The starting design is a nanobody modelled against a bacterial DUF559 domain-containing protein, lying across a strand and the neighbouring helical surface.

Target: MTKIYARKDRKIIRNKLRQNMTKSETVFWKYAKRKNLGYLFRRQYSIGKYIVDFYCPALKLIIEIDGITHLDEDVYNNDVIRQKYLENLGHKILRFKSEEILLNLHAVLENLSIYLKEREKQLQTSASPLPSLRRSGTSS

Starting nanobody: DVQLQASGGGSVQAGGSLRLSCVASQNISRFLLLGWYRQVPGSQRERVALIFNRAPLYAGSVEGRFTISRDNAKNSIYLQMNNLKPEDSAVYYCRAQSSSAYWGQGTQVTVSS

A model of the two together, with the target as the first chain:
Amino acid sequence: MTKIYARKDRKIIRNKLRQNMTKSETVFWKYAKRKNLGYLFRRQYSIGKYIVDFYCPALKLIIEIDGITHLDEDVYNNDVIRQKYLENLGHKILRFKSEEILLNLHAVLENLSIYLKEREKQLQTSASPLPSLRRSGTSS
Amino acid sequence: DVQLQASGGGSVQAGGSLRLSCVASQNISRFLLLGWYRQVPGSQRERVALIFNRAPLYAGSVEGRFTISRDNAKNSIYLQMNNLKPEDSAVYYCRAQSSSAYWGQGTQVTVSS
Repeated sequence: MTKIYARKDRKIIRNKLRQNMTKSETVFWKYAKRKNLGYLFRRQYSIGKYIVDFYCPALKLIIEIDGITHLDEDVYNNDVIRQKYLENLGHKILRFKSEEILLNLHAVLENLSIYLKEREKQLQTSASPLPSLRRSGTSS
Repeated sequence: DVQLQASGGGSVQAGGSLRLSCVASQNISRFLLLGWYRQVPGSQRERVALIFNRAPLYAGSVEGRFTISRDNAKNSIYLQMNNLKPEDSAVYYCRAQSSSAYWGQGTQVTVSS
């Protein structure tokens, strides 16, 4: 981008878009905060150069609530690159449209609860033993 | 109304591979959750693999051996099954969910020791 500075109208537009998505993010957070889904979630978490909407460290799970701008066809290539980057770091990415959160929340939460438990099982079966496993036990 | 047609089942010796396919009568991009389930007679259907958008997830008993995928252009859901074991013998059902859940008719997988 060769524009001299980000214009005030662009900042206003980004703020407006964020406000429009805040409703669905607020609704989701109400059910995810304080380990209400059984796991700790963090908001607006940084992973490399990307910021993700919600992140569960224990499950290496990213949850994003996308408006139309996140999933429109004009950005598919960049979204593929971002998704590959995050997945190569070992993360799973779940994406919901705002409408799914606002209009179909109970189905989303029900399927999400299933997914969280299965993700936990997956990590337990593929993870190495805890780092405390020493080869000889003599370096304590 | 969505019709799901499952295929690709058959008989195979332990250690073998099969690829299951499930073709939808409508565009599968409409569905939030796609999956494969299996059932042994007299038991409830159990989840084998899910794909939630682009995030696949597997039952522990099949992790590392099975791969779920989707091809929106072919309206198809796949299950690649490798290193099959006798305990994988079952009828396999594909499932697609939007506001309602839709099931395929099932395809038999038989793994002999």

Numbering is sequential along each chain, not an antibody scheme. CDR2 supplies most of the interface: its Phe52 rests on target Leu94, Phe96 and Tyr115, its Asn53 and Pro56 hydrogen-bond to the strand, and its Leu57 lies along the helix. From the framework, Arg47 forms a salt bridge with target Glu118 and Glu63 hydrogen-bonds to target Gln122.

All structures here are computed, as is every gain, loss or neutral effect; none is measured. Each round edits the nanobody and compares it with the reference, the best design so far.

## Round 1: position 33

The first edit is leucine 33 to phenylalanine, in CDR1, where the leucine lies against target Asn111. The variant is predicted to bind worse, and the starting design stays the reference. No reliable pose emerges, so the new contacts are unknown; a rigid ring may be too bulky against the helix.

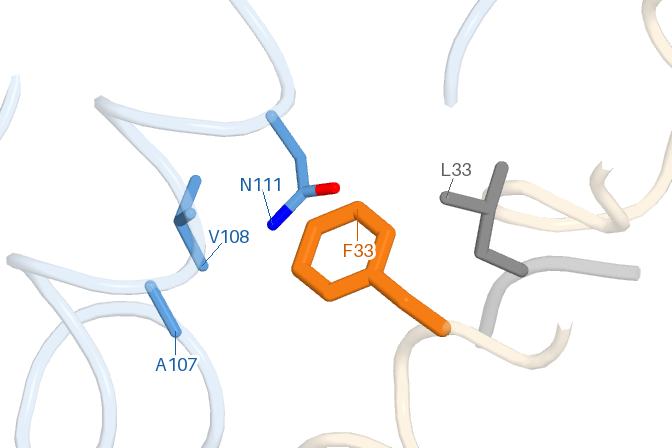
Leucine 33 to phenylalanine near target Ala107, Val108 and Asn111, with the old side chain gray, the new one orange and target residues blue. Throughout, dashed lines are the polar contacts of just the one model drawn; the description keeps to bonds found in a majority of the models.

## Round 2: position 28

Isoleucine 28 to leucine alters a CDR1 residue with no consistent target contact. The result is a large predicted gain, and this becomes the reference. Leu28 makes no consistent contact either, though binder Leu57 now reaches target Lys92. The contacts do not explain so large an effect; moving the side chain's branch point might change how the loop settles.

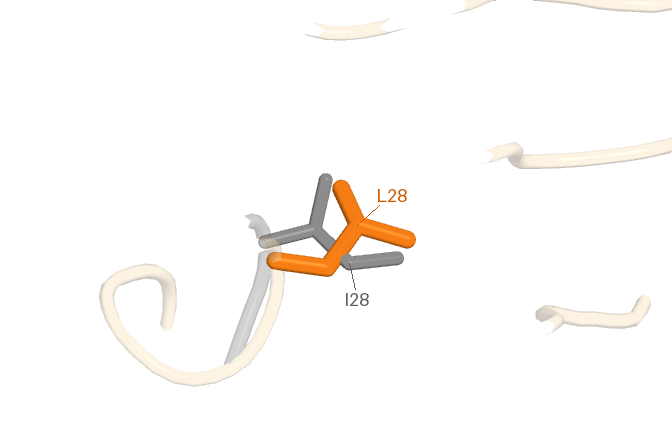
Isoleucine 28 to leucine, the old binder laid onto the new pose, with no target residue close enough to draw.

## Round 3: positions 57 and 99

Leucine 57 to phenylalanine is paired with serine 99 to arginine. The CDR2 leucine rests on target Lys92, Tyr115, Glu118 and Arg119, while the CDR3 serine only grazes target Ala107 and Glu110. The calculation strongly disfavors the pair, which is dropped. Both edits add bulk, but without a dependable pose or a separate test, neither can be singled out.

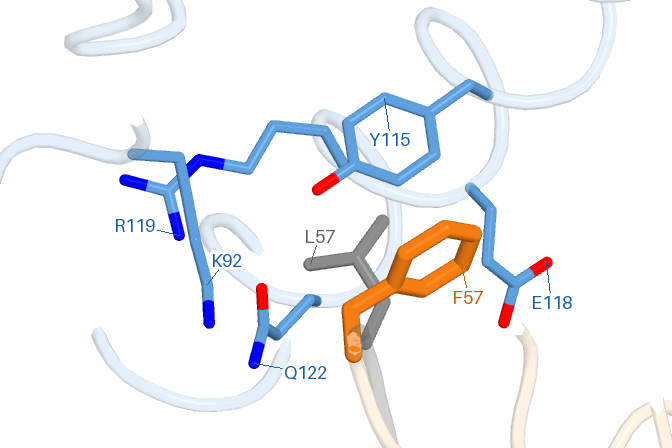
Leucine 57 to phenylalanine, laid onto the earlier pose, with target Lys92, Tyr115, Glu118 and Arg119.

## Round 4: position 57

Leucine 57 to histidine changes only the residue lying on target Lys92, Tyr115, Glu118 and Arg119. This is predicted to impair binding severely, so leucine stays. The model finds no convincing placement. Leucine presumably suits the tyrosine ring and the hydrocarbon stems of the charged residues better than a flat, polar imidazole does.

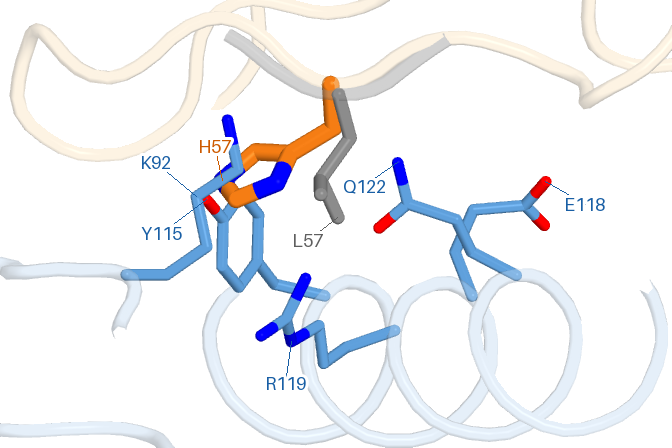
Leucine 57 to histidine, laid onto the earlier pose, with target Lys92, Tyr115, Glu118 and Arg119.

## Round 5: position 50

In CDR2, leucine 50 to asparagine replaces a side chain that leans on target Glu118. A large predicted loss follows, and the edit is set aside. The pose is too uncertain to read. An amide of similar size may be a poor substitute for nonpolar cover over the glutamate's stem, or the leucine may support the loop itself.

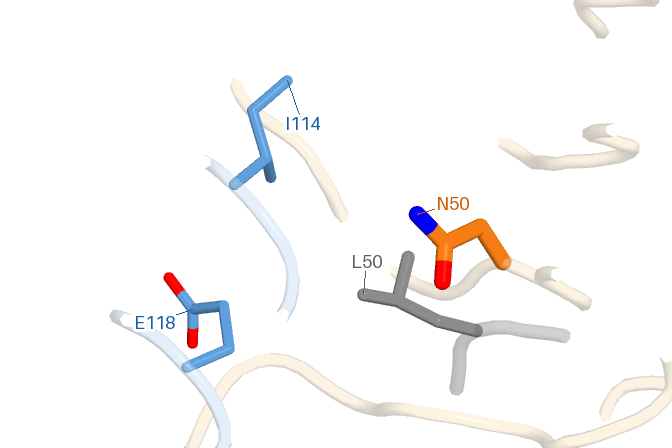
Leucine 50 to asparagine beside target Ile114 and Glu118.

## Round 6: position 54

Arginine 54 to asparagine removes a CDR2 side chain that just brushes target Arg95. The edit is expected to help and enters the reference. Asn54 has no persistent target contact in this model, and binder Leu57 loses touch with target Lys92. The likely benefit is relief of repulsion between neighbouring positive charges.

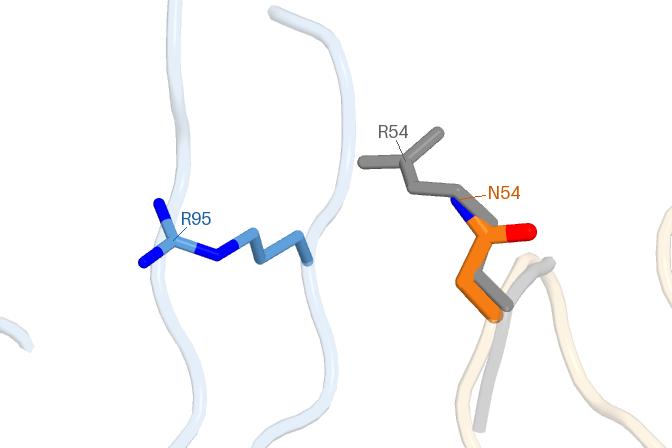
Arginine 54 to asparagine next to target Arg95.

## Round 7: positions 57 and 98

Here leucine 57 to phenylalanine comes with serine 98 to glycine. The leucine contacts target Tyr115, Glu118 and Arg119; the CDR3 serine hydrogen-bonds to target Asn104 and, through its backbone, to target Asn111. The variant is predicted to bind much worse and is not kept. It has no trustworthy pose. The ring may fit poorly, and glycine removes a hydroxyl and may loosen CDR3, but these effects cannot be separated.

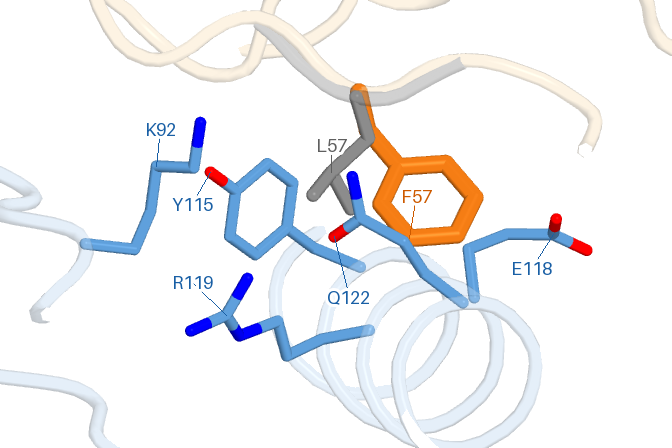
Leucine 57 to phenylalanine, laid onto the earlier pose, with target Tyr115, Glu118 and Arg119.

## Round 8: position 55

Alanine 55 to leucine enlarges a CDR2 residue that sits against target Lys92, Leu94 and Tyr115, its backbone hydrogen-bonded to that tyrosine. The edit is expected to hurt badly, and alanine remains.

Leu55 touches the same residues, but its backbone bond is gone, as is the one from binder Pro56 to target Lys92. Binder Leu57 reaches target Gln122 and binder Arg47 moves away from the like charge of target Lys121, apparently without compensating. The extra bulk probably pries the loop out of hydrogen-bonding range.

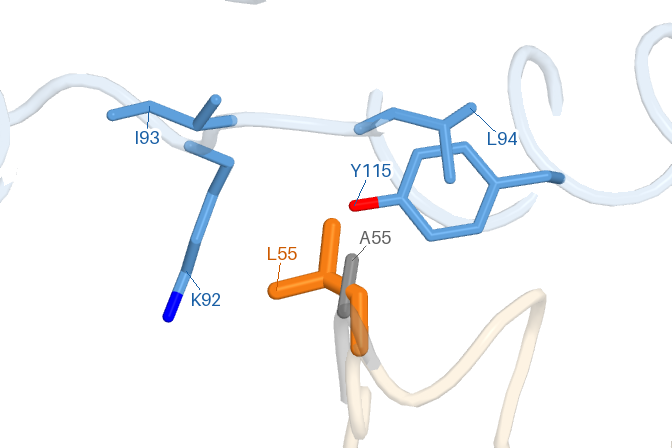
Alanine 55 to leucine among target Lys92, Ile93, Leu94 and Tyr115.

## Round 9: position 56

Next is proline 56 to methionine, at the CDR2 residue whose backbone bonds to target Lys92. It is heavily disfavored by the calculation, leaving the reference unchanged. Met56 keeps that bond, but binder Ala55 loses its bond to target Tyr115, and binder Ser98 its bond to target Asn104. Proline restricts backbone rotation, so it may be holding the loop in shape for its neighbours.

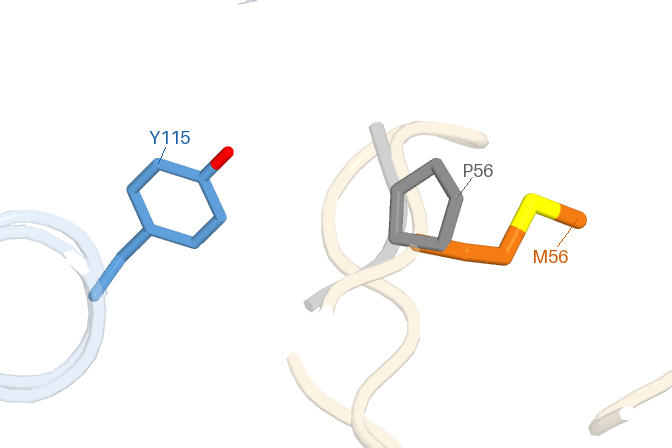
Proline 56 to methionine near target Tyr115.

## Round 10: positions 32 and 53

Leucine 32 to lysine accompanies asparagine 53 to phenylalanine. The CDR1 leucine covers target Glu100, Ala107, Val108 and Asn111; the CDR2 asparagine hydrogen-bonds to target Glu100 and the backbone of target Arg95. Together they give a large predicted loss, and neither is retained.

Lys32 forms a salt bridge with Glu100 but leaves its other partners, while Phe53 lies against target Phe96 and Glu100 without the hydrogen bonds. Binder Gln97 also lets go of target Asn111, and binder Ser98 of target Asn104. The salt bridge seems a poor trade for all this, though either edit could be responsible.

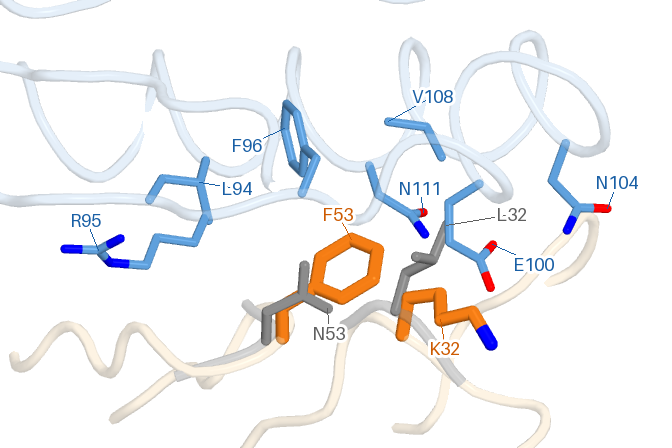
Leucine 32 to lysine and asparagine 53 to phenylalanine, with target Arg95, Phe96, Glu100, Val108 and Asn111.

## Round 11: positions 52 and 55

This round combines phenylalanine 52 to tyrosine with alanine 55 to methionine. The phenylalanine nestles among target Leu94, Phe96, Asn111, Leu112 and Tyr115; the alanine touches target Lys92, Leu94 and Tyr115, with a backbone bond to the last. Binding is predicted to be much worse, so the reference stands. No pose can be trusted. A hydroxyl in a mostly nonpolar pocket and crowding at position 55 are both plausible causes.

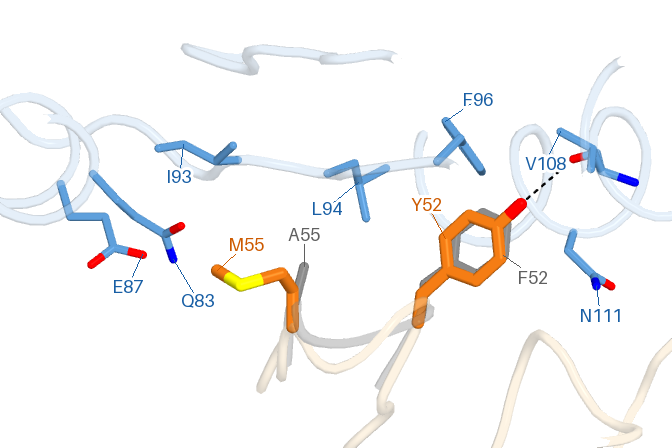
Phenylalanine 52 to tyrosine and alanine 55 to methionine, with target Ile93, Leu94, Phe96 and Asn111.

## Round 12: positions 97 and 99

CDR3 receives glutamine 97 to lysine and serine 99 to threonine. The glutamine rests on target Asn111 and hydrogen-bonds to it, while the serine skims target Asn104 and Ala107. The pair is predicted to improve binding, and both edits carry forward.

Lys97 keeps the Asn111 contacts, adds a salt bridge with target Glu110 and lies against target Ile114. Thr99 only grazes target Ala107 and Glu110. Lysine's long stem and charged tip suit this stretch of helix, which suggests an explanation, but the edits are not tested apart.

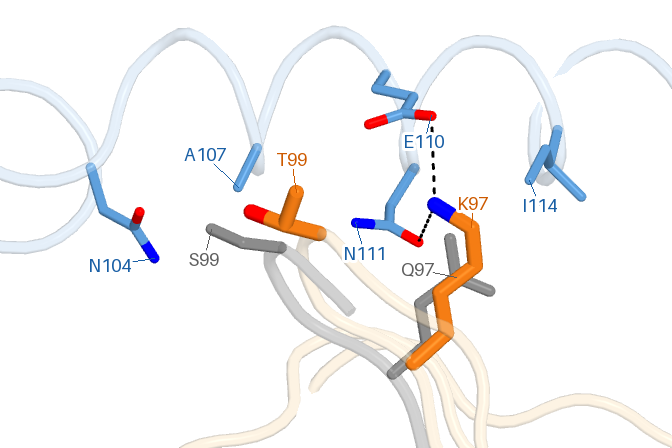
Glutamine 97 to lysine and serine 99 to threonine, with target Ala107, Glu110, Asn111 and Ile114.

## Round 13: position 98

Serine 98 to threonine adds a methyl group to a CDR3 residue whose backbone bonds to target Asn111. Predicted binding is essentially unchanged, and the reference keeps its serine. Thr98 makes the same bond, as one might expect of a contact that does not use the side chain.

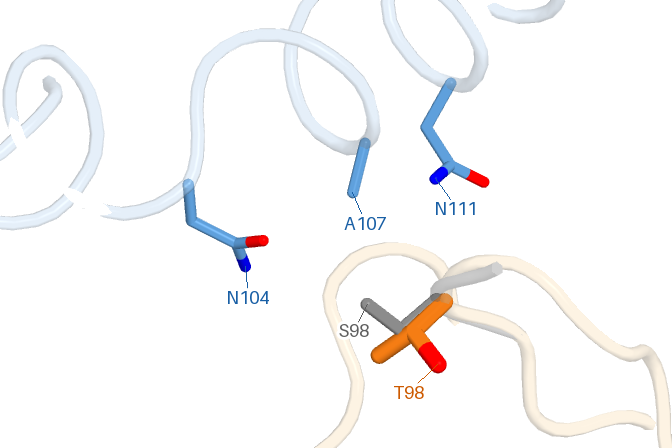
Serine 98 to threonine beside target Asn104, Ala107 and Asn111.

## Round 14: positions 52 and 98

Phenylalanine 52 to leucine is now tried with serine 98 to threonine. The phenylalanine occupies the pocket of target Leu94, Phe96, Asn111, Leu112 and Tyr115, and the serine's backbone bonds to Asn111. The calculation favors this variant, which becomes the reference.

Both new residues keep those contacts, and binder Asn54 now rests against target Arg95. Since the threonine alone is neutral, the predicted gain probably comes from Leu52. A smaller, still hydrophobic side chain may let CDR2 settle closer to the strand.

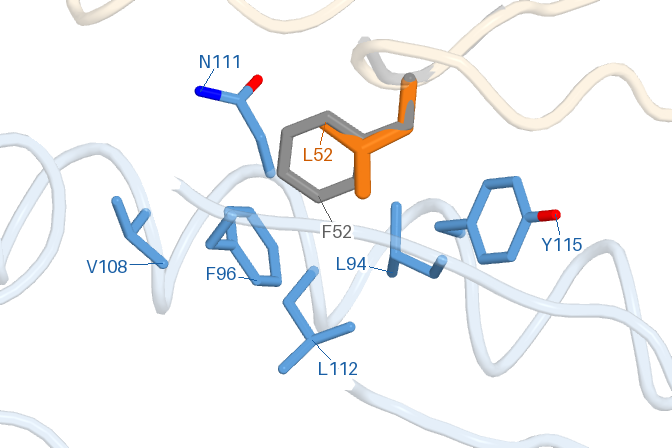
Phenylalanine 52 to leucine among target Leu94, Phe96, Asn111, Leu112 and Tyr115.

## Round 15: position 55

Alanine 55 to methionine is tested alone, where the alanine touches target Leu94 and Tyr115 and bonds to the tyrosine through its backbone. The predicted loss is large, and the edit is discarded.

Met55 extends its contacts to target Lys92 and Ile93, and binder Leu57 and Tyr58 pick up target Gln122. Yet, as with leucine here, the backbone bonds from position 55 to Tyr115 and from binder Pro56 to Lys92 disappear. Close backbone approach seems to matter more than added contact.

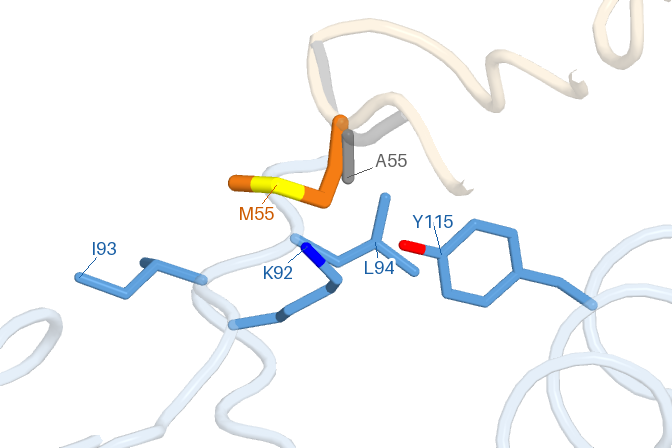
Alanine 55 to methionine among target Lys92, Ile93, Leu94 and Tyr115.

## Round 16: position 57

Leucine 57 to tyrosine changes the side chain resting on target Tyr115, Glu118 and Arg119. It is expected to hurt considerably, and leucine is retained. The model cannot place the nanobody with any assurance. Every ring tried here, polar or not, accompanies a predicted loss, so shape is a likelier problem than polarity alone.

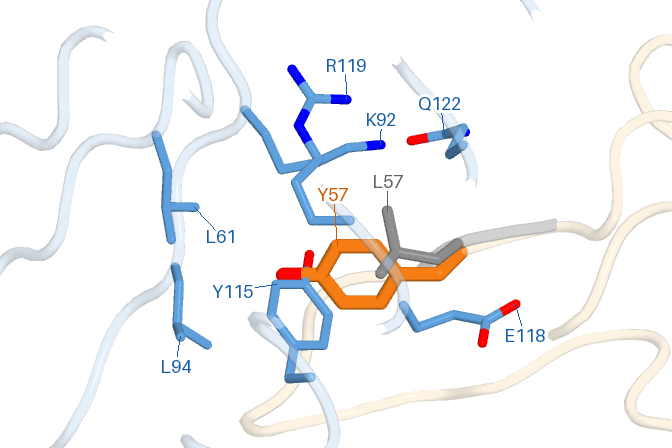
Leucine 57 to tyrosine, laid onto the earlier pose, with target Tyr115, Glu118 and Arg119.

## Round 17: positions 53 and 97

Asparagine 53 to phenylalanine is joined by lysine 97 to valine. The asparagine bonds to target Glu100 and the Arg95 backbone; the lysine engages target Glu110, Asn111 and Ile114. The combination is predicted to impair binding greatly and is not adopted.

The nanobody shifts on the target. Phe53 touches Phe96 and Glu100 without hydrogen bonding, Val97 scarcely reaches Asn111 and Ile114, and the salt bridge is gone. Binder Asn54 also loses its contact with Arg95 and the hydrogen bonds it makes in the reference to the backbone of target Ile93 and Arg95. Both edits remove polar anchors, so either may contribute.

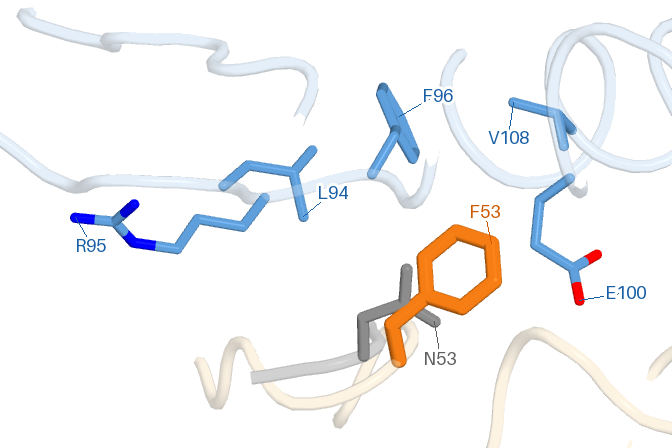
Asparagine 53 to phenylalanine near target Leu94, Arg95, Phe96 and Glu100.

## The resulting design

The best design is the reference from round 14, carrying Leu28, Leu52, Asn54, Lys97, Thr98 and Thr99. It is predicted to bind far better than the start, and its modelled interface is well defined.

Final nanobody: DVQLQASGGGSVQAGGSLRLSCVASQNLSRFLLLGWYRQVPGSQRERVALILNNAPLYAGSVEGRFTISRDNAKNSIYLQMNNLKPEDSAVYYCRAKTTSAYWGQGTQVTVSS

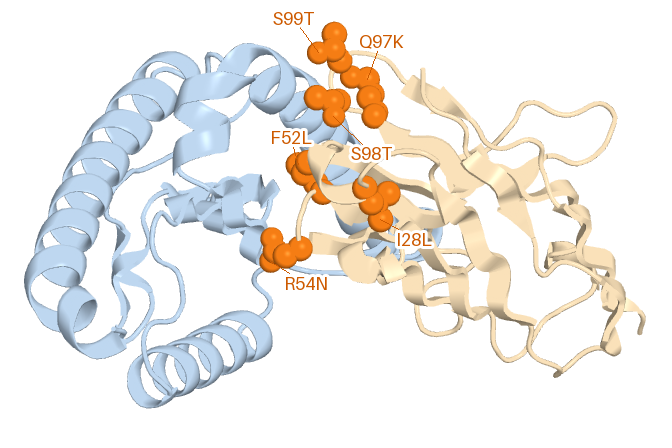
The final complex, with the target pale blue, the binder pale orange and side chains that differ from the start as orange spheres.

## What this target wants

The predictions favor a compact CDR2 held close to the target's strand. Binder position 52 needs a hydrophobic side chain for the pocket around target Leu94, Phe96, Leu112 and Tyr115, with leucine apparently preferred to phenylalanine. Asparagines at binder positions 53 and 54 hydrogen-bond to the strand's backbone, while Ala55 and Pro56 appear to position the binder's own backbone for target Tyr115 and Lys92.

Along the helix, the favored design keeps leucines at binder positions 32, 33, 50 and 57. Charged partners complete the interface, binder Lys97 with target Glu110 and binder Arg47 with target Glu118. Binder position 98 accepts serine or threonine, and leucine is favored at 28 for reasons the contacts leave open.

The calculations argue against rings at binder positions 33 and 57, a polar amide at 50, bulk at 55, loss of the proline at 56, and a positive charge facing target Arg95. Phenylalanine at 53 is also suspect, though tested only alongside other edits. Extra contact is not expected to help when it costs the hydrogen bonds that seat CDR2.